The target is a bacterial cyclic pyranopterin monophosphate synthase.

Target sequence: MLERYALQGAASVGGRAPQAYGKLRAAYDEIVIPERASEAGAAGLTHLSPSGAARMVGVGHKPVIQRQARATARVRMLPETAARVSAASGPKGDVLAVARVAGIMAAKRTPDLIPLCHGIALSQVTVDFAVDVEAGRVTVEATAEANDRTGVEMEAMVAASVAALTVYDMLKAVERGIVIEQIVLLEKSGGRSGHYRRPSPEAGS

Starting binder sequence: GPVTGKELIRRYLGPERFAEFDRRLAELPPRDAIRELIRVIEELIRTDAVTPRQREYLRSIVAFLRVLEAQ

Computed backbone of the complex, before any changes:
Amino acid sequence: MLERYALQGAASVGGRAPQAYGKLRAAYDEIVIPERASEAGAAGLTHLSPSGAARMVGVGHKPVIQRQARATARVRMLPETAARVSAASGPKGDVLAVARVAGIMAAKRTPDLIPLCHGIALSQVTVDFAVDVEAGRVTVEATAEANDRTGVEMEAMVAASVAALTVYDMLKAVERGIVIEQIVLLEKSGGRSGHYRRPSPEAGS
Amino acid sequence: GPVTGKELIRRYLGPERFAEFDRRLAELPPRDAIRELIRVIEELIRTDAVTPRQREYLRSIVAFLRVLEAQ
């Protein structure tokens, strides 16, 4: 029954040494730590010339295209459960802090999870949270950045999804009925299809 | 550019102490390696060598490592 949480190698970190060491190394050497607050929406424009089509053909093998994507997930719970999350109950057990790491690690594993995605060298992944205690809601916001031929919307979506799942996993003993209500792309920039921003039905993204 | 926890620790310790620390992490049993990493990150968090944003993310890494250690 509890074997899932025991995660034999992962729990002891010594039960299956390669897996345990892999998680330590991911936290230590694979998570990019943002230095400054990122500026939303700044890097979407590609370089254009007066004869853009001719220039685009000439640079097909060398354009440096910065790609950014932003995704969100919404997790619904009872207000009392959200209060526990907001209070960061327990001195060393922070649900949101762990979920942040989980989401970032998952984004780097996107091609292992989404079969048609290719590996991308992510320059940065961030995962942040907002807690609305009265509404019983935890909102996850994930941003992925890279310089690459393909966009990073799936990496952002995976980060948000796995962070939300980790919130569920750590709280399910308290509230089994927690619901992940939506996972959506909020914004992407860069690439041939240009900038996308999801229309907001209300200020809640 | 973008830096990891490893790089921040390297900057904090300097090259000689970092080489020893990184070697110790590879040699220690996983649980002890986790404890040692937590110790150094918590030391770094208490300094002015990291920005508030970096401190926030380093705290998340510590929280994750403590869950791993307790398992």

Every structure here is a computer model, and every binding outcome is predicted from such models rather than measured.

What does p.Ala26Asp, in the binder's second helix, do?

Result: Predicted binding is improved, and this variant becomes the parent sequence. Ala26 only grazes target Tyr21, and the aspartate has no consistent partner in this model. Elsewhere, the backbone of binder Gly1 gains a hydrogen bond to target Glu35, but the contacts at the mutated site do not explain the gain.

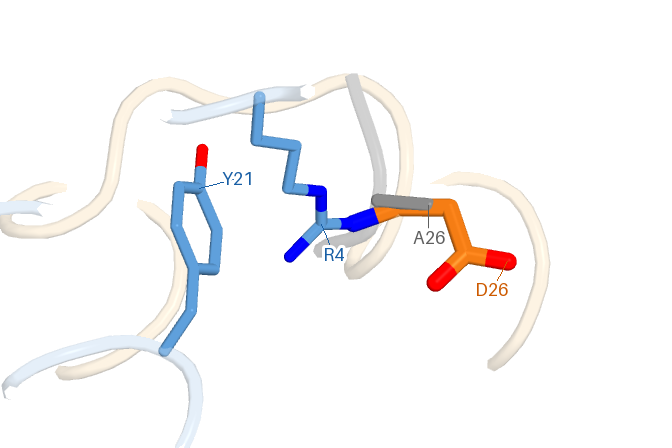
The p.Ala26Asp site, with the old side chain in gray, the new one in orange, and target Arg4 and Tyr21 in blue. Throughout, dashed lines are the polar contacts of just the one model drawn; the text counts only contacts that most of the models share.

How does p.Pro2Gly + p.Arg31Asp, in the binder's opening loop and third helix, fare?

Result: Computed binding goes up, and both mutations join the parent sequence. Pro2 rests against target Gln124, whereas glycine brushes that residue and the target loop from Val32 to Glu35. Binder Gly1 now bonds to the backbone of Glu35. Binder position 31 makes no lasting contact before or after. A more flexible tail may lie better along the target loop, though neither mutation is tested alone.

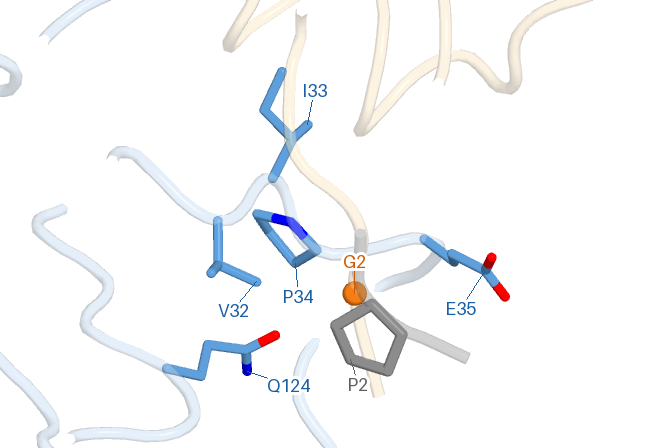
The p.Pro2Gly site with target Val32, Ile33, Pro34, Glu35 and Gln124.

What happens with p.Thr4Asn + p.Glu56Asp, in the opening loop and fourth helix?

Result: The modelled interaction gets much weaker, so the parent sequence stays. Like threonine, Asn4 touches target Asp29, and it adds a hydrogen bond to that residue's backbone. The shorter Asp56 keeps the salt bridge to target Arg100 but no longer packs against it. Binder Gly1 and Thr51 also lose their hydrogen bonds to target Glu35. Either mutation, or both, could be responsible.

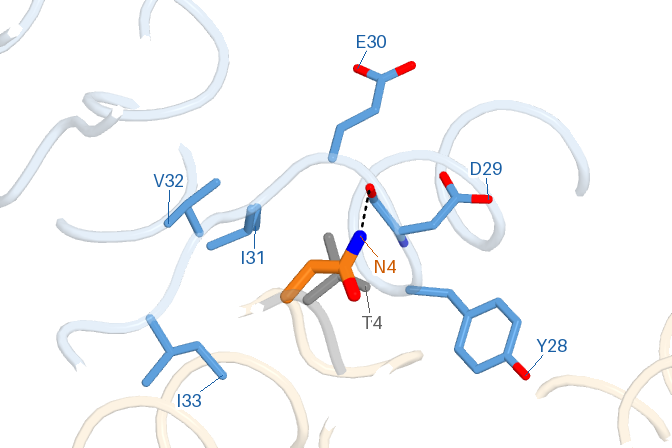
The p.Thr4Asn site with the target stretch from Tyr28 to Ile33.

Does p.Lys6Arg, in the first helix, make a difference?

Result: Predicted binding is essentially unchanged, and lysine stays. Both residues lie against target Tyr28 and Asp29, form a salt bridge with Asp29 and share a backbone hydrogen bond with Tyr28. Both also sit near the like charge of target Arg25. Either long, positive side chain appears to serve.

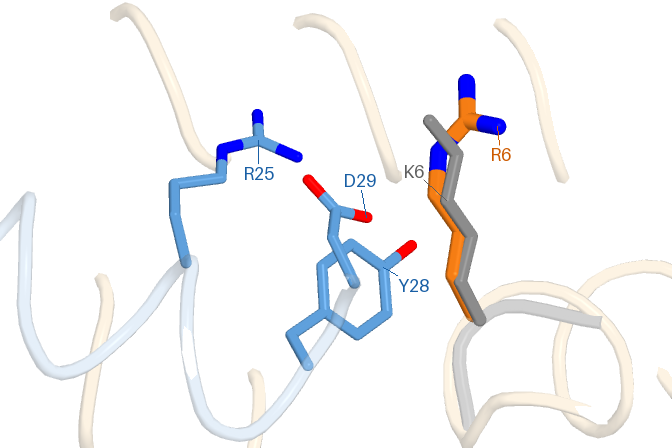
The p.Lys6Arg site with target Arg25, Tyr28 and Asp29.

What about p.Leu37Phe, in the third helix?

Result: This mutation is predicted to destabilize the complex greatly and is dropped. Leucine nestles against target Leu24 and Tyr28. Phenylalanine keeps those neighbours and reaches target Ala27, while binder Phe64 loses its own contact with Ala27. The larger ring may crowd the hydrophobic patch, at a cost that new contacts elsewhere do not repay.

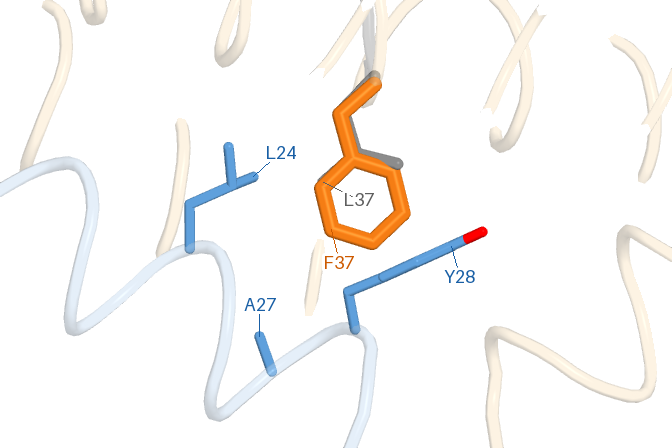
The p.Leu37Phe site with target Leu24, Ala27 and Tyr28.

How does the complex respond to p.Ile61Leu, in the fourth helix?

Result: Computed binding goes down, and isoleucine is retained. The side chain trades contact with target Ile33 for Ala27. Among other shifts, binder Asp22 loses its hydrogen bond to target Tyr28. Since isoleucine and leucine are the same size, the position of the branch probably matters here.

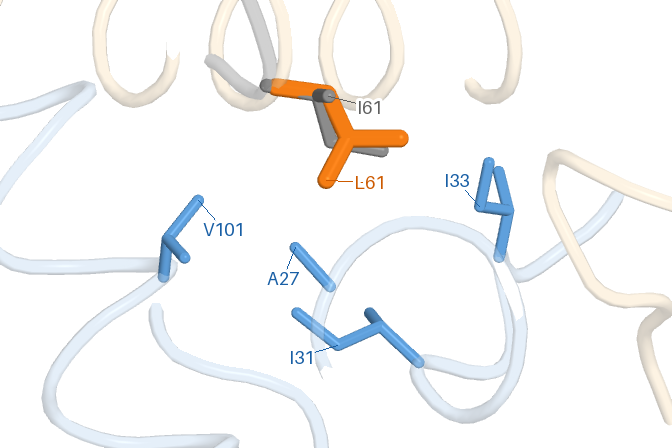
The p.Ile61Leu site with target Ala27, Ile31, Ile33 and Val101.

What follows from p.Tyr57Met, a turn earlier in that helix?

Result: Predicted binding is sharply reduced, so the parent sequence keeps tyrosine. Tyr57 fits among target Ile33, Pro34, Arg100, Ile104 and Thr126 and hydrogen bonds to the backbone of Val127. Methionine holds on to Ile33, Arg100 and Ile104 but gives up the rest. The site seems to suit a broad ring with a polar tip, and methionine has neither.

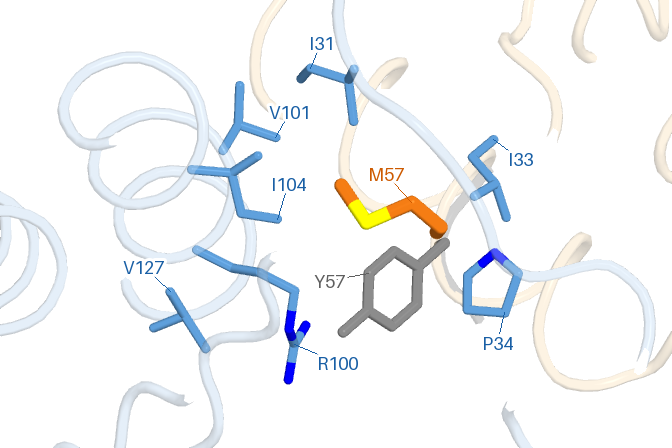
The p.Tyr57Met site with target residues including Ile33, Pro34, Arg100, Ile104 and Val127.

Where does p.Gly5Tyr + p.Tyr57Glu, in the first and fourth helices, lead?

Result: The pair is expected to reduce affinity severely and is discarded. The binder cannot be placed reliably on the target, so its new contacts are unknown. In the parent sequence, Gly5 skims target Tyr28, Ile31 and Ile33, where a tyrosine may not fit. Glutamate, meanwhile, replaces the well-packed Tyr57 ring with a charge. Both are plausible causes, and this variant cannot separate them.

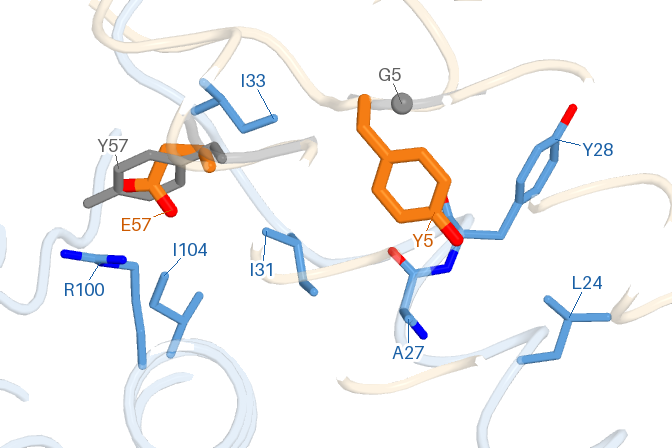
The p.Gly5Tyr + p.Tyr57Glu sites with target Leu24, Ala27, Tyr28, Ile31, Ile33, Arg100 and Ile104.

What does p.Gly5Ala do at that same first-helix position?

Result: The modelled interaction gets stronger, and Ala5 enters the parent sequence. It keeps glycine's light contacts with target Tyr28, Ile31 and Ile33 and just reaches Ala27, which binder Leu65 now also meets. The methyl group may fill a small gap, and alanine's greater preference for helices may steady this part of the binder.

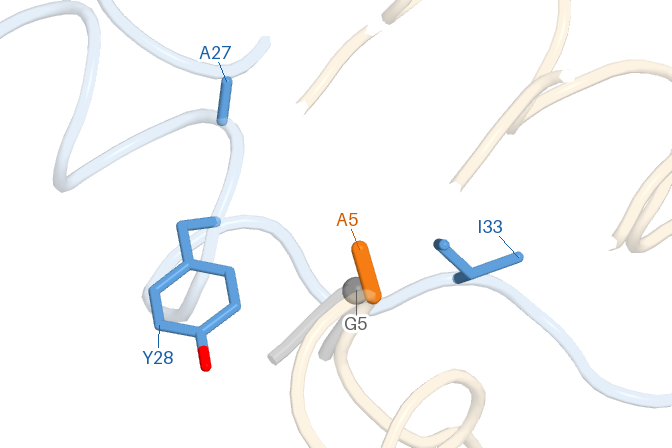
The p.Gly5Ala site with target Ala27, Tyr28 and Ile33.

How does p.Arg53Asp, a charge reversal in the fourth helix, turn out?

Result: Predicted binding is reduced, and arginine stays. Arg53 lies along target Pro34 and Arg36 and forms a salt bridge with Asp128, despite the positive Arg100 nearby. Aspartate loses these contacts and touches only target Glu35, another acid. The lost reach and lost partnership with Asp128 probably outweigh any relief from repulsion.

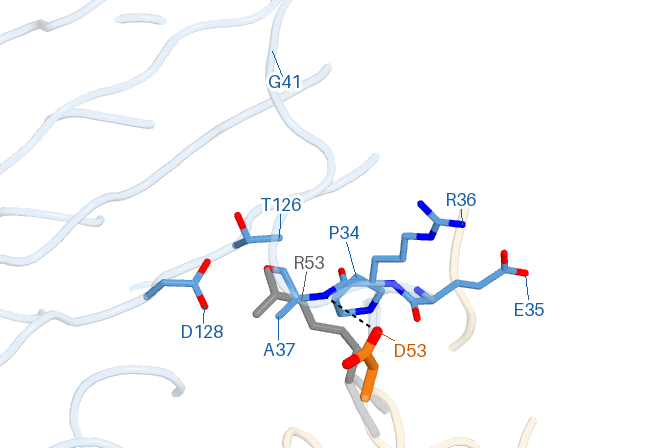
The p.Arg53Asp site with target residues including Pro34, Glu35, Arg36 and Asp128.

What comes of p.Asp26Ile, back in the second helix?

Result: Computed binding holds about level, and aspartate remains. In the model of the current parent sequence, Asp26 has acquired a salt bridge to target Arg25, while isoleucine finds no regular partner. That bridge therefore seems to contribute little, and it is a poor explanation for the earlier gain at this position.

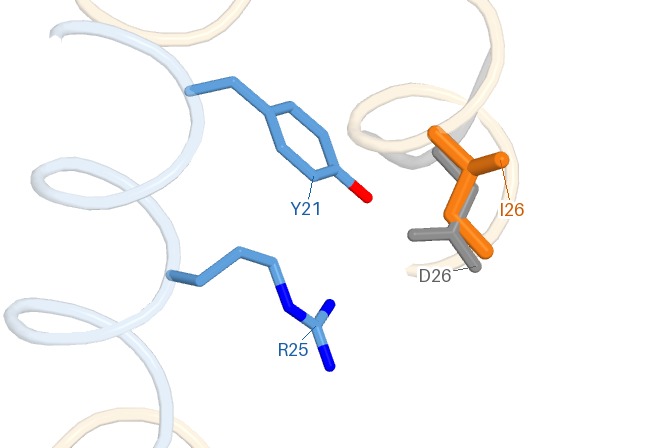
The p.Asp26Ile site with target Tyr21 and Arg25.

What is the effect of p.Leu65Phe, further along the fourth helix?

Result: A large drop in affinity is expected, and the variant is set aside. Leucine contacts target Ala27, but phenylalanine meets Leu24 instead. Binder Phe21 and Asp22 lose their contacts with target Tyr28, and binder Lys6 stops packing against target Asp29. As at binder position 37, extra bulk may disturb the fit along this target helix.

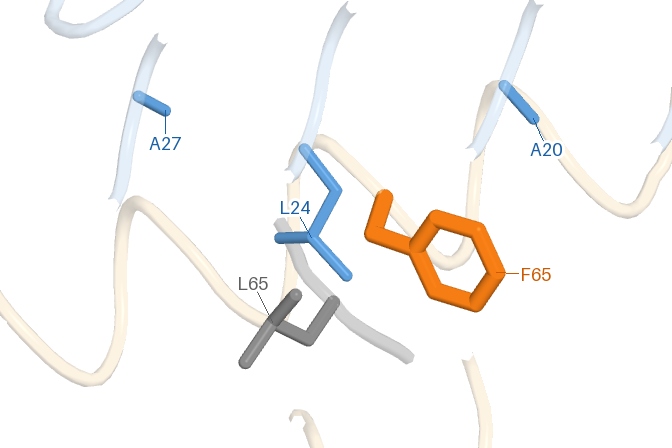
The p.Leu65Phe site with target Ala20, Leu24 and Ala27.

How does p.Asp26Gly + p.Tyr57Asp, in the second and fourth helices, compare?

Result: Computed binding goes down steeply, and neither mutation is kept. Gly26 lacks the bridge to target Arg25, and of tyrosine's target partners Asp57 retains only Ile33. The salt bridges from binder Arg53 to target Asp128 and from binder Glu56 to target Arg100 also vanish, although new polar contacts form with target Pro34 and Glu35. Given p.Tyr57Met, losing tyrosine is a likely cause, but glycine could also loosen its helix.

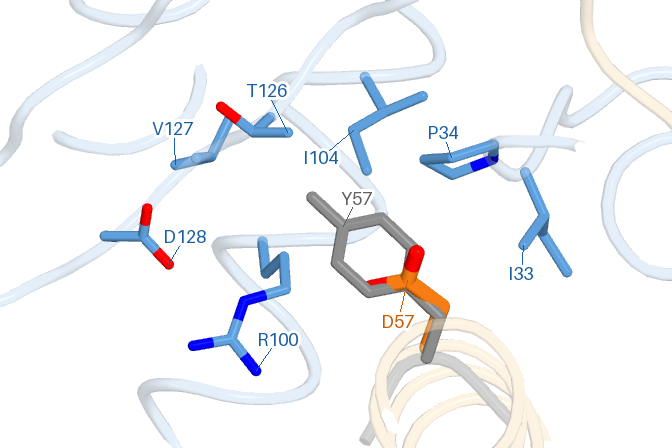
The p.Tyr57Asp site with target residues including Ile33, Arg100, Ile104, Val127 and Asp128.

Does p.Asp22Gln, in the second helix, shift the balance?

Result: The modelled interaction is about as strong as before, so the parent sequence stands. Glutamine preserves the hydrogen bond to target Tyr28 and adds some packing there. Elsewhere, the backbone of binder Leu68 bonds to target Arg16, and binder Asp26 loses its salt bridge. A negative charge appears unnecessary at binder position 22.

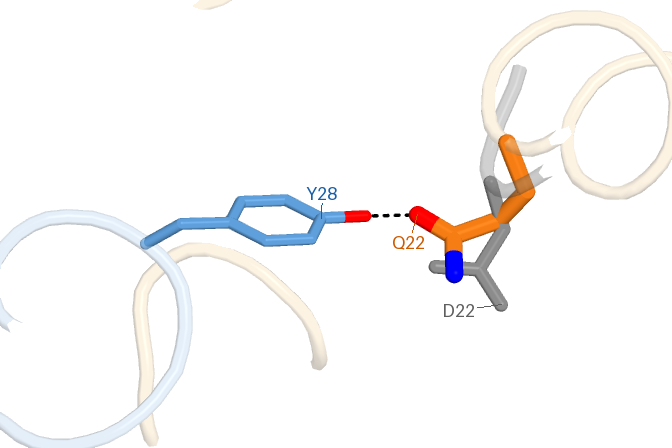
The p.Asp22Gln site with target Tyr28.

What does p.Arg11Val + p.Arg53Tyr, in the first and fourth helices, bring?

Result: The pair is predicted to destabilize the complex and is not adopted. Arg11 has a glancing contact with target Glu35 that valine lacks. Tyr53 spreads along the target loop from Pro34 to Ala37 but replaces the salt bridge to Asp128 with a hydrogen bond. Binder Gly1 also loses its backbone bond to Glu35. This fits a preference for positive charge at position 53, although the valine may share the blame.

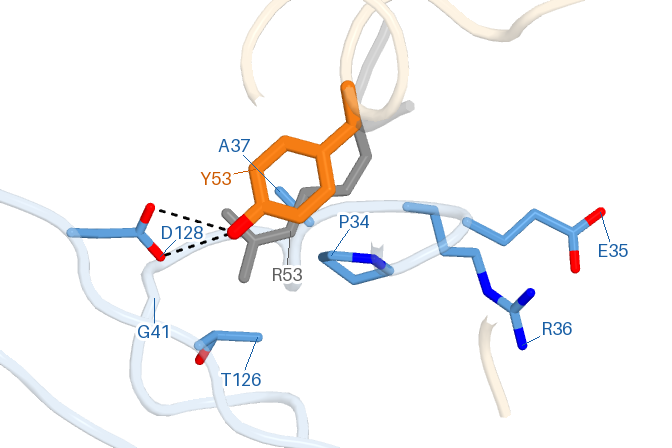
The p.Arg53Tyr site with target residues including Pro34, Glu35, Arg36, Ala37 and Asp128.

How does p.Ser60Arg, in the fourth helix, play out?

Result: Predicted binding is greatly reduced, and serine stays. Ser60 sits against target Ala97 and hydrogen bonds to Arg100. With arginine, no trustworthy arrangement of the complex emerges, so any explanation is tentative. A long, positive side chain could both crowd this spot and repel Arg100.

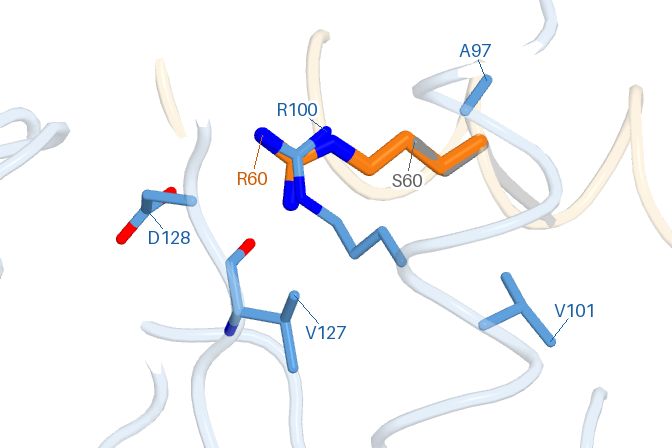
The p.Ser60Arg variant laid onto the parent sequence's pose, with target Ala97, Arg100, Val101, Val127 and Asp128.

The best design overall carries p.Pro2Gly + p.Gly5Ala + p.Ala26Asp + p.Arg31Asp. Its predicted binding is far better than that of the starting binder, and its interface is modelled with confidence.

Final binder sequence: GGVTAKELIRRYLGPERFAEFDRRLDELPPDDAIRELIRVIEELIRTDAVTPRQREYLRSIVAFLRVLEAQ

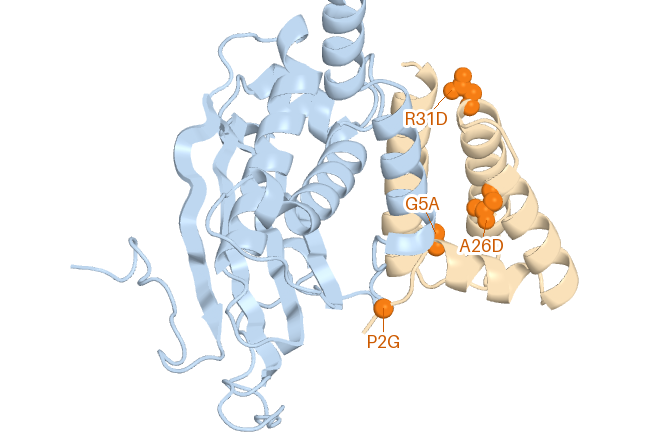
The whole final complex, with the target in pale blue, the binder in pale orange, and side chains that differ from the start as orange spheres.

For this target, the predictions favor a tyrosine at binder position 57, packed between the target's Ile33 and Pro34 on one side and Arg100 and Ile104 on the other, and bonded to the Val127 backbone. Around it, they favor a long, positive Arg53 facing target Asp128, with an acidic Glu56 and a small, polar Ser60 facing target Arg100.

Across the target's Leu24, Ala27, Tyr28 and Ile33, the models prefer medium-sized aliphatic side chains: binder Leu37, Ile61 and Leu65. Binder position 5 does better with alanine than glycine. The binder's opening loop pairs its backbone with target Ile33 and Glu35, perhaps helped by glycine at position 2. There is more latitude at binder position 6 (lysine or arginine), position 22 (aspartate or glutamine) and position 26 (aspartate or isoleucine).

The predictions argue against replacing binder Tyr57, reversing the charge at 53, putting arginine at 60, or enlarging the leucines at 37 and 65 to phenylalanine. Even swapping isoleucine for leucine at 61 lowers computed binding, which suggests that this hydrophobic surface needs a close match in shape.